Researcher: The surface our binder covers on this Oscillospiraceae acylphosphatase consists of one side of a helix and the strands beside it. The binder is a 125-residue nanobody.

Target sequence: MPAASFLKDVYKIMRYRVKVTGMVQGVGFRYYVSQSAANLGLTGWVKNQWDASVSLEVQGSACKLEQFLKEVQYGNAFAQVDALDCKKIAEQPGESRFEIIR

Starting binder: QVQLVESGGGLVQTGGSLRLSCAASGRTSSIEAMGWFRQAPGKEREFVSSILLDIGSTFYANSVKGRFTISRDNAKNTVYLQMNSLKAEDTAVYYCAASKEAKSLTPREEVFDYWGQGTQVTVSS

Modelled complex:
Amino acid sequence: MPAASFLKDVYKIMRYRVKVTGMVQGVGFRYYVSQSAANLGLTGWVKNQWDASVSLEVQGSACKLEQFLKEVQYGNAFAQVDALDCKKIAEQPGESRFEIIR
Amino acid sequence: QVQLVESGGGLVQTGGSLRLSCAASGRTSSIEAMGWFRQAPGKEREFVSSILLDIGSTFYANSVKGRFTISRDNAKNTVYLQMNSLKAEDTAVYYCAASKEAKSLTPREEVFDYWGQGTQVTVSS
């Protein structure tokens, strides 16, 4: 019974486009992001950009997205995350995986 | 048009606590992020904290981590800043800000679209 509001929040699916700036290329960061997303049941993709940033789209429940963004900000032992720019975007139905895009 | 009204400022002794509120009114459905900035006398306005309204993700300046907590009540279109363990260097005018796009850890004022008038916080020894 008290989980009804929990289930409502957890059940709502949202999608974000995120740009991560800092020392985030060449340090295993895309793999770290993909493992974090997979462990949280999130779908989307992550890609290195020409300007040395990392771009990603991530989709799932609000609760899991919150935890994911915390993990991205923390980074792995070799990355230095200076900023995350997030924009809410339309969800993509039928997406089942989180992929690293070359 | 969005209007932001801060409240909860005041005078408090070092080590004390205050809770700031920022109520948003007007066309609030377009707001995706809200946050707090502060400006001490003779200094530039600096980022304090922000929150993504839809998912609740929070961001903090290093100088306030562990002492300040931002939270939201989307039904009331209001965000709060719980300020604990206050120090003299926290003395400033605190401004609420809102953005039509979700924003990040970057302390860049120019990305926020709406601003409140500010509320004074004074921490005395």

How do they meet?

Modeller: The binder's CDR2 loop spans helix and strands, while CDR3 lies mainly along the strand carrying target Leu84 to Cys86. Numbering is sequential along each chain, not by an antibody scheme. Every structure and binding effect here is predicted rather than measured. Each design is compared with the best so far, which is its parent sequence.

Researcher: In CDR3, Ala102 rests against target Cys86, and Lys103 only grazes it. Does Ala102Met/Lys103Thr bind more tightly or more loosely?

Modeller: More tightly, by prediction, so it becomes the parent sequence. The binder shifts, Met102 lies against target Asp85 and Lys87, and Thr103 forms a backbone-to-backbone hydrogen bond with target Cys86. This strand-like pairing probably helps, though neither edit can take sole credit.

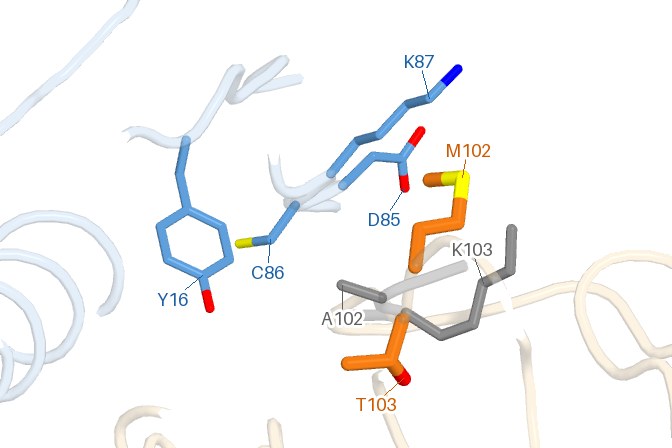
Ala102Met/Lys103Thr, with old side chains gray, new ones orange, and target Tyr16, Asp85, Cys86 and Lys87 blue. Here and below, any dashes link polar atoms that lie close in one sampled model; the text follows the consensus of the predictions, so the two can differ.

Researcher: In CDR2, Asp54 touches target Met14 and forms a salt bridge with Lys88, Gly56 brushes target Glu66, and Phe59 covers target Gln73, Leu84 and Cys86. Does Asp54Glu/Gly56Arg/Phe59Leu enhance binding?

Modeller: No, it reduces predicted binding, and the parent sequence stays. Glu54 adds a salt bridge to target Lys12, as does binder Arg108 to target Asp85, but Arg56 hardly engages. Leu59 keeps only target Gln73, and binder Glu32 leaves target Lys88. The extra charge pairs apparently cannot replace the lost packing.

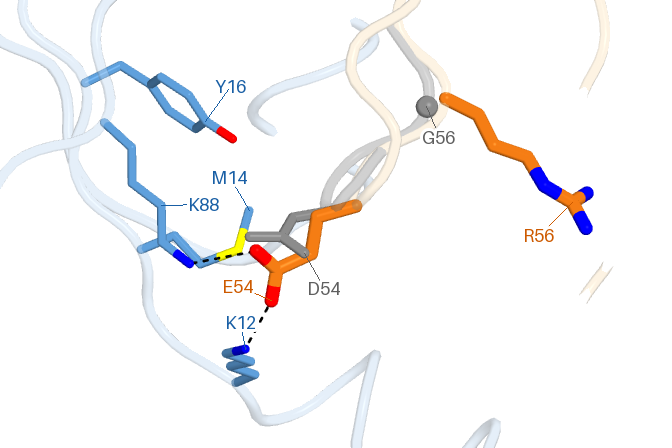
Asp54Glu/Gly56Arg with target Lys12, Met14, Tyr16 and Lys88.

Researcher: Glu32 in CDR1 touches target Lys88, Ile55 in CDR2 nestles among target Met14, Tyr16, Ala62 and Leu65, and Thr103 pairs with target Cys86. True or false: Glu32Tyr/Ile55Met/Thr103Ile would favor binding.

Modeller: False; it is predicted to disfavor binding strongly and is dropped. No reliable bound arrangement emerges. Flexible methionine may fit that hydrophobic patch less well than isoleucine, but there are no contacts to confirm this.

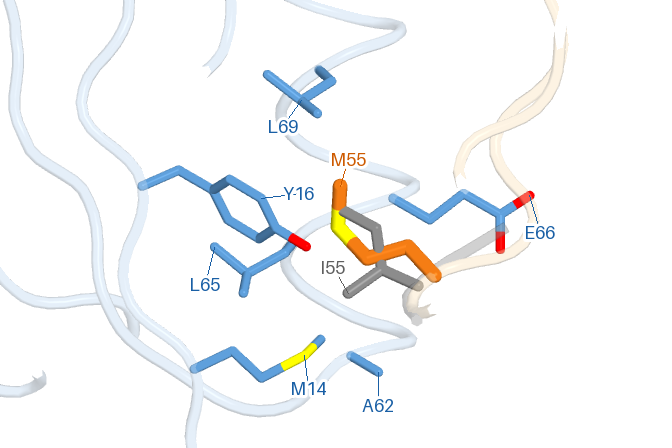
Ile55Met with target Met14, Tyr16, Ala62 and Leu65.

Researcher: Asp54 forms a salt bridge with target Lys88, and Glu101 in CDR3 with target Lys87. What does Asp54Gly/Glu101Ser do to affinity?

Modeller: It sharply reduces computed affinity, so the parent sequence stands. Both new residues only skim the target. Losing both bridges may be too costly for this particular parent, even though binder Glu32 gains one with target Lys88.

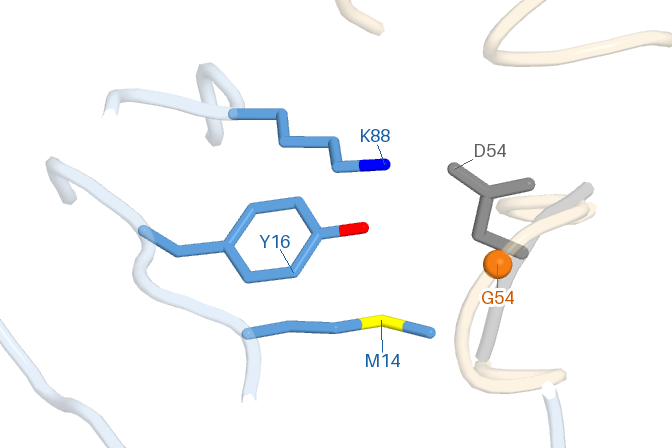
Asp54Gly with target Met14, Tyr16 and Lys88.

Researcher: Asp54 still meets target Met14 and Lys88, while Ser57 in CDR2 scarcely reaches target Leu65, Glu66 and Leu69. Is Asp54Ala/Ser57Phe likely to strengthen binding?

Modeller: Yes, that is the prediction, and both edits carry forward. Ala54 gives up the salt bridge and binder Phe59 leaves target Gln73, but Phe57 settles onto Glu66, Leu69 and Lys70 of the target helix. Burying a ring against leucine and the carbon stems of charged residues plausibly outweighs those losses.

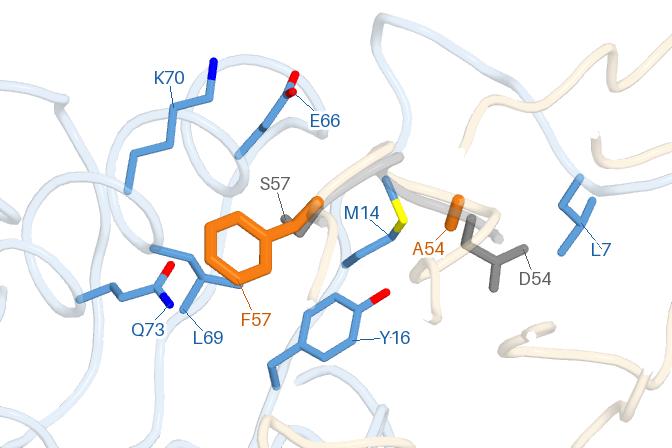
Asp54Ala/Ser57Phe with target Met14, Tyr16, Glu66, Leu69 and Lys70.

Researcher: Thr28 and Ser29 in CDR1 make no lasting contact, and Phe59 now rests on target Leu84. Is binding diminished in Thr28Asp/Ser29Thr/Phe59Leu?

Modeller: Yes, predicted binding is greatly diminished, and we keep the parent sequence. The edited CDR1 residues stay unengaged, and Leu59 only grazes target Gln73 and Leu84, although binder Met102 gains target Cys86. Both designs with Leu59 lose packing, suggesting that leucine lacks the ring's reach.

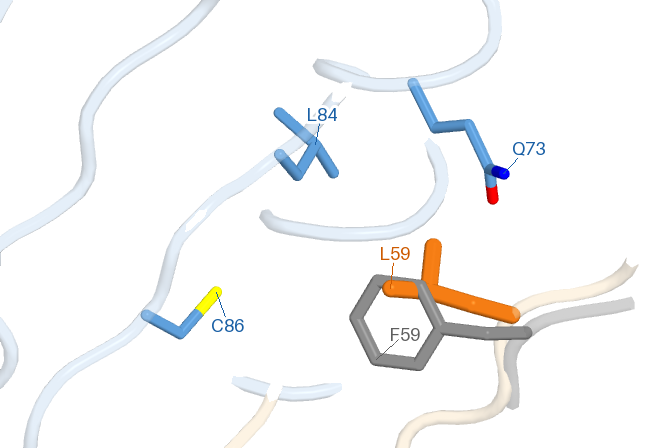
Phe59Leu with target Gln73, Leu84 and Cys86.

Researcher: Ile55 occupies the patch around target Met14 and Leu65, and Met102 lies against target Asp85 and Lys87. Is Ile55Asn/Met102Ser tighter or looser?

Modeller: Far looser, as modelled, so it is set aside. The binder has no dependable placement. Both edits trade hydrophobic side chains for polar ones, which probably removes useful burial, but their effects cannot be separated.

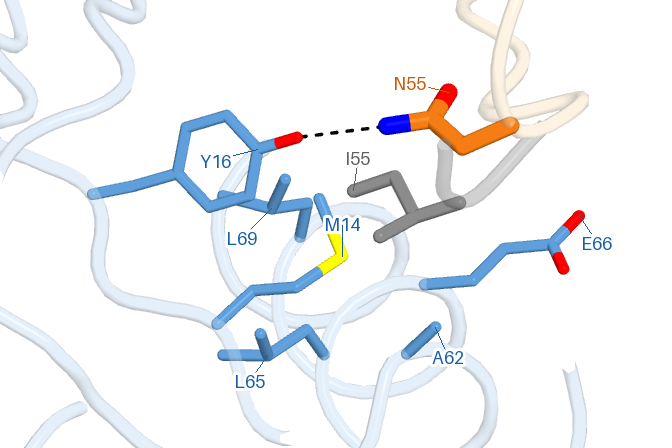
Ile55Asn with target Met14, Tyr16, Ala62 and Leu65.

Researcher: Thr103 pairs with the backbone of target Cys86. Leu105, also in CDR3, pairs with that of target Leu84 and touches Ala83. Does Thr103Asn/Leu105Pro enhance binding?

Modeller: No, predicted binding falls steeply, and neither edit is kept. Asn103 retains its hydrogen bond, but Pro105 does not. Binder Leu52 also loses target Tyr16, and Met102 loses target Asp85. Proline has no backbone NH to donate, so it likely disrupts the pairing.

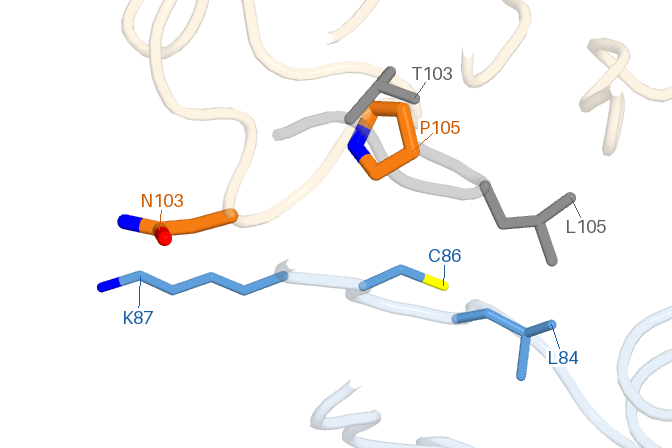
Thr103Asn/Leu105Pro, with the old binder overlaid on the new pose, beside target Leu84, Cys86 and Lys87.

Researcher: Ala54 lightly brushes target Met14, Tyr16, Ala62 and Lys88, while Leu105 holds target Ala83 and Leu84. True or false: Ala54Gly/Leu105Gln would favor binding.

Modeller: True, according to the prediction, making this the parent sequence. Gln105 keeps the same packing and backbone bond, and Gly54 makes only glancing contact. The contacts do not explain the gain.

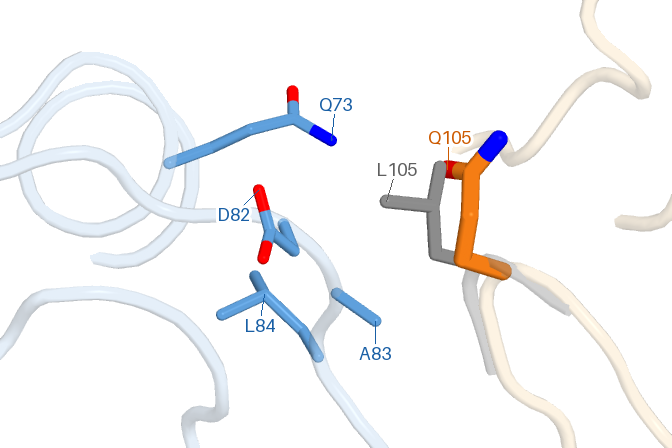
Leu105Gln with target Gln73, Asp82, Ala83 and Leu84.

Researcher: Gly56 skims target Glu66, and Gln105 touches target Ala83 while pairing with Leu84. What does Gly56Lys/Gln105Val do to affinity?

Modeller: It greatly reduces expected affinity and is discarded. Lys56 gains nothing, and Val105 keeps the backbone bond but moves its packing to target Leu84. Binder Glu32, Leu52 and Phe57 lose target Lys88, Tyr16 and Gln73, respectively. Replacing a flexible glycine or adding a branch near the backbone may unsettle the loops.

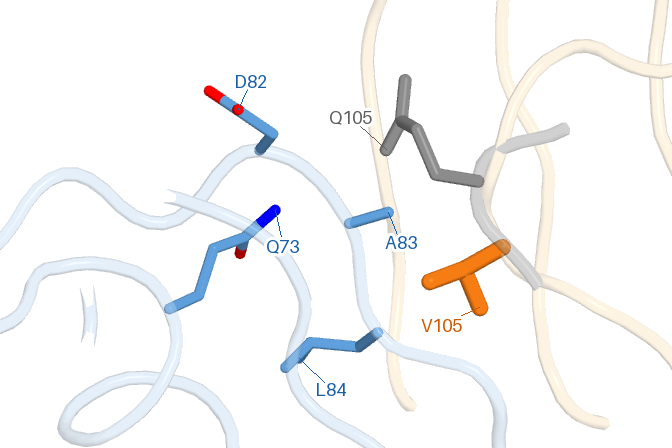
Gln105Val with target Gln73, Asp82, Ala83 and Leu84.

Researcher: Glu101 has packing and a salt bridge with target Lys87, plus a backbone bond with Lys88. Gln105 meets target Ala83 and Leu84. Is Glu101Gln/Gln105Trp likely to strengthen binding?

Modeller: No, it is predicted to weaken it greatly, so the parent sequence remains. Trp105 preserves the old contacts, but Gln101 disengages, while binder Leu52 and Phe59 lose target Tyr16 and Cys86, respectively. One end of the strand pairing may be coming loose, through either edit.

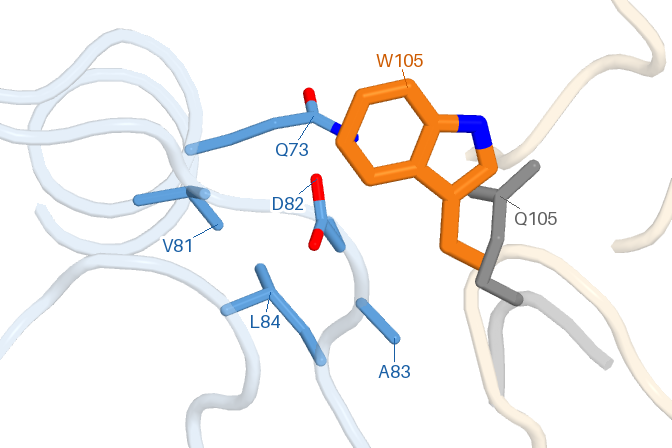
Gln105Trp with target Gln73, Val81, Asp82, Ala83 and Leu84.

Researcher: Phe57 now covers target Leu69, Lys70, Gln73 and Leu84, and Phe59 covers target Leu84 and Cys86. Is binding diminished in Phe57Gly/Phe59Gln?

Modeller: Yes, severely in the prediction, and the design is dropped. No trustworthy complex results. Removing both rings presumably strips away much of the hydrophobic contact spanning helix and strand.

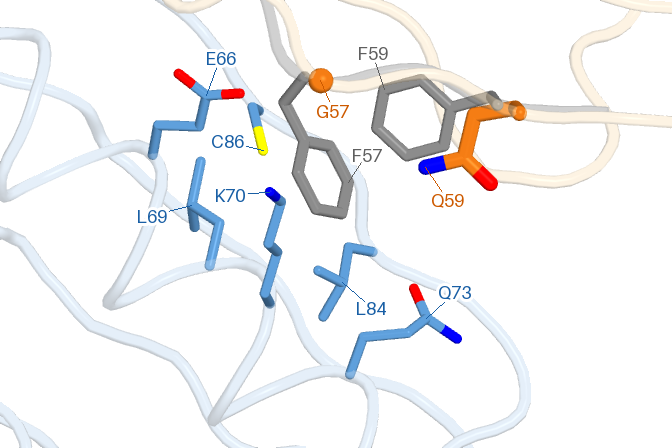
Phe57Gly/Phe59Gln with target Leu69, Lys70, Gln73, Leu84 and Cys86.

Researcher: Ile31 in CDR1 has no stable contact, Ile55 sits in its hydrophobic patch, and Ser104 in CDR3 touches and hydrogen-bonds to target Asp85. Does Ile31Phe/Ile55Thr/Ser104Ala bind more tightly or more loosely?

Modeller: Much more loosely, as computed, leaving the parent sequence unchanged. Phe31 stays unengaged and Ala104 loses the hydrogen bond. Thr55 touches target Tyr16 and Glu66 but gives up Met14, Ala62 and Leu65. Binder Phe59 loses its packing too, and Glu101 its backbone bond. Threonine may be too small and polar for the patch.

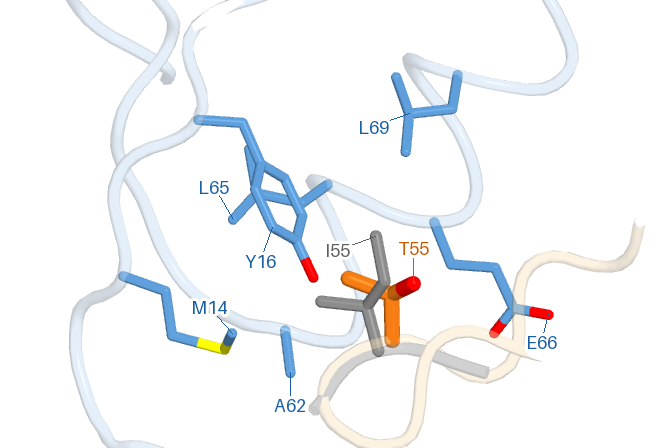
Ile55Thr with target Met14, Tyr16, Ala62, Leu65 and Glu66.

Researcher: Phe57 lies on the helix around target Leu69, and Ser104 bonds to target Asp85. Does Phe57Tyr/Ser104Ile enhance binding?

Modeller: No, modelled binding is much reduced, and neither edit carries forward. The binder's position becomes uncertain, so contacts offer no explanation. The tyrosine hydroxyl could be awkward to bury, or isoleucine could crowd the strand.

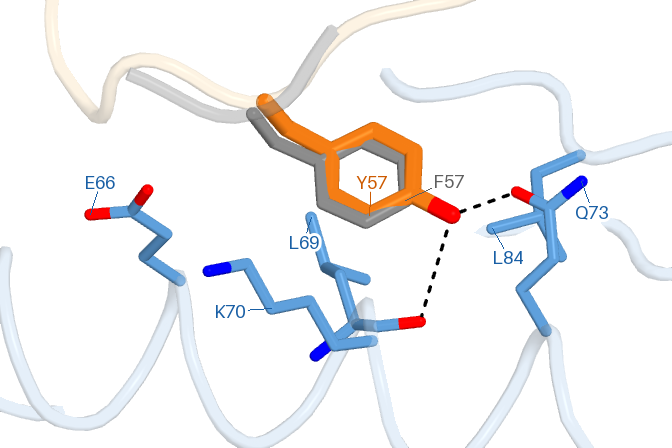
Phe57Tyr with target Glu66, Leu69, Lys70, Gln73 and Leu84.

Researcher: Gly54 grazes target Met14, Tyr16 and Ala62, while Phe57 spans the target helix and Leu84. True or false: Gly54Asp/Phe57Ala would favor binding.

Modeller: False; it is expected to disfavor binding heavily, so the parent sequence holds. Asp54 restores the salt bridge to target Lys88, and binder Thr58 and Phe59 pick up target Gln73. However, Ala57 reaches only target Glu66 and Leu69, and binder Glu101 loses its backbone bond. The ring again seems worth more than the charge pair.

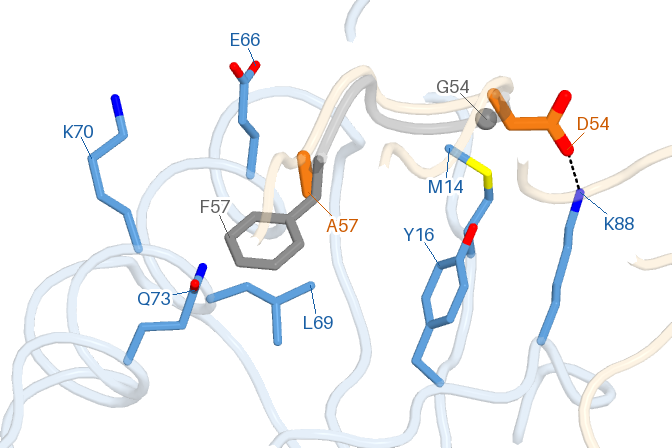
Gly54Asp/Phe57Ala with target Met14, Glu66, Leu69, Gln73 and Lys88.

Researcher: Ser29 in CDR1 and Thr106 in CDR3 have no persistent contacts, while Glu101 engages target Lys87 and Lys88. What does Ser29Phe/Glu101Ser/Thr106Asn do to affinity?

Modeller: It raises predicted affinity and becomes the parent sequence. Ser101 loses the salt bridge but still rests on target Lys87 and pairs with the Lys88 backbone. Phe29 and Asn106 remain unengaged, and binder Ser104 loses its hydrogen bond to target Asp85. The salt bridge appears dispensable here, but the contacts leave the improvement unexplained.

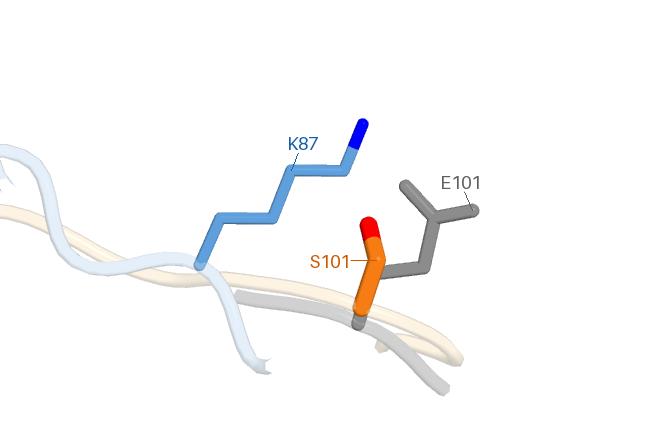
Glu101Ser with target Lys87.

Researcher: Gly54 skims the area around target Met14, Ser101 meets target Lys87 and Lys88, and Ser104 rests on target Asp85. Is binding diminished in Gly54Ile/Ser101Gly/Ser104Gly?

Modeller: Yes, predicted binding is diminished, and the edits are not kept. Ile54 gains packing against target Met14, and binder Glu32 a salt bridge with target Lys88. Gly101 retains its backbone bond, but both new glycines lose packing and may leave CDR3 too flexible.

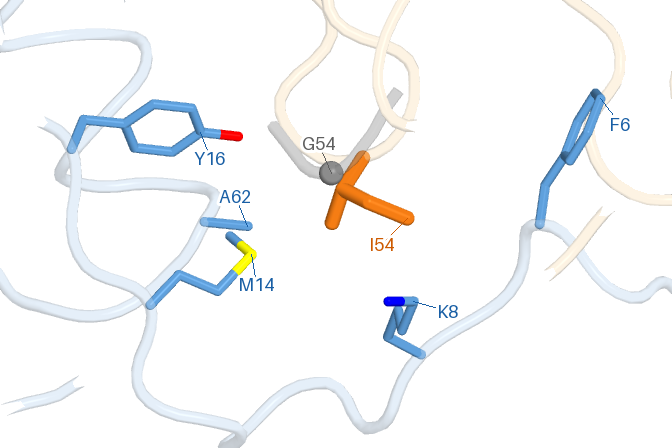
Gly54Ile with target Phe6, Lys8, Met14, Tyr16 and Ala62.

Researcher: Which design is best overall?

Modeller: The one carrying Ser29Phe/Asp54Gly/Ser57Phe/Glu101Ser/Ala102Met/Lys103Thr/Leu105Gln/Thr106Asn. It is predicted to bind far better than the starting binder, with a confidently modelled interface. It includes Asp54Gly/Glu101Ser, a pair that fares badly in an earlier parent sequence, so the effect of those edits appears to depend on the rest of the binder.

Final binder: QVQLVESGGGLVQTGGSLRLSCAASGRTFSIEAMGWFRQAPGKEREFVSSILLGIGFTFYANSVKGRFTISRDNAKNTVYLQMNSLKAEDTAVYYCAASKSMTSQNPREEVFDYWGQGTQVTVSS

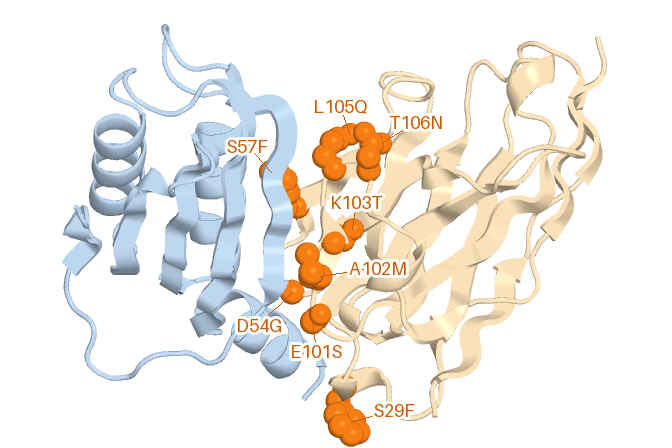
The final complex, with the target pale blue, the binder pale orange, and side chains that differ from the start as orange spheres.

Researcher: What does this target want from a binder?

Modeller: The predictions favor a hydrophobic CDR2 face: Leu52 against target Tyr16 and Cys86, Ile55 among target Met14, Tyr16, Ala62 and Leu65, Phe57 on the helix, and Phe59 on target Leu84. Alongside Phe57, they favor a small residue at binder position 54.

They also favor CDR3 backbone pairing, from binder positions 101, 103 and 105 to target Lys88, Cys86 and Leu84, respectively. Serine, threonine and glutamine suit those positions, while binder Met102 and Ser104 lie against target Lys87 and Asp85.

Because the edits come in groups, individual preferences remain inferences. Still, the predictions argue against polar replacements for binder Ile55, long basic residues at 56, proline at 105, and giving up the rings at 57 or 59, even in exchange for salt bridges.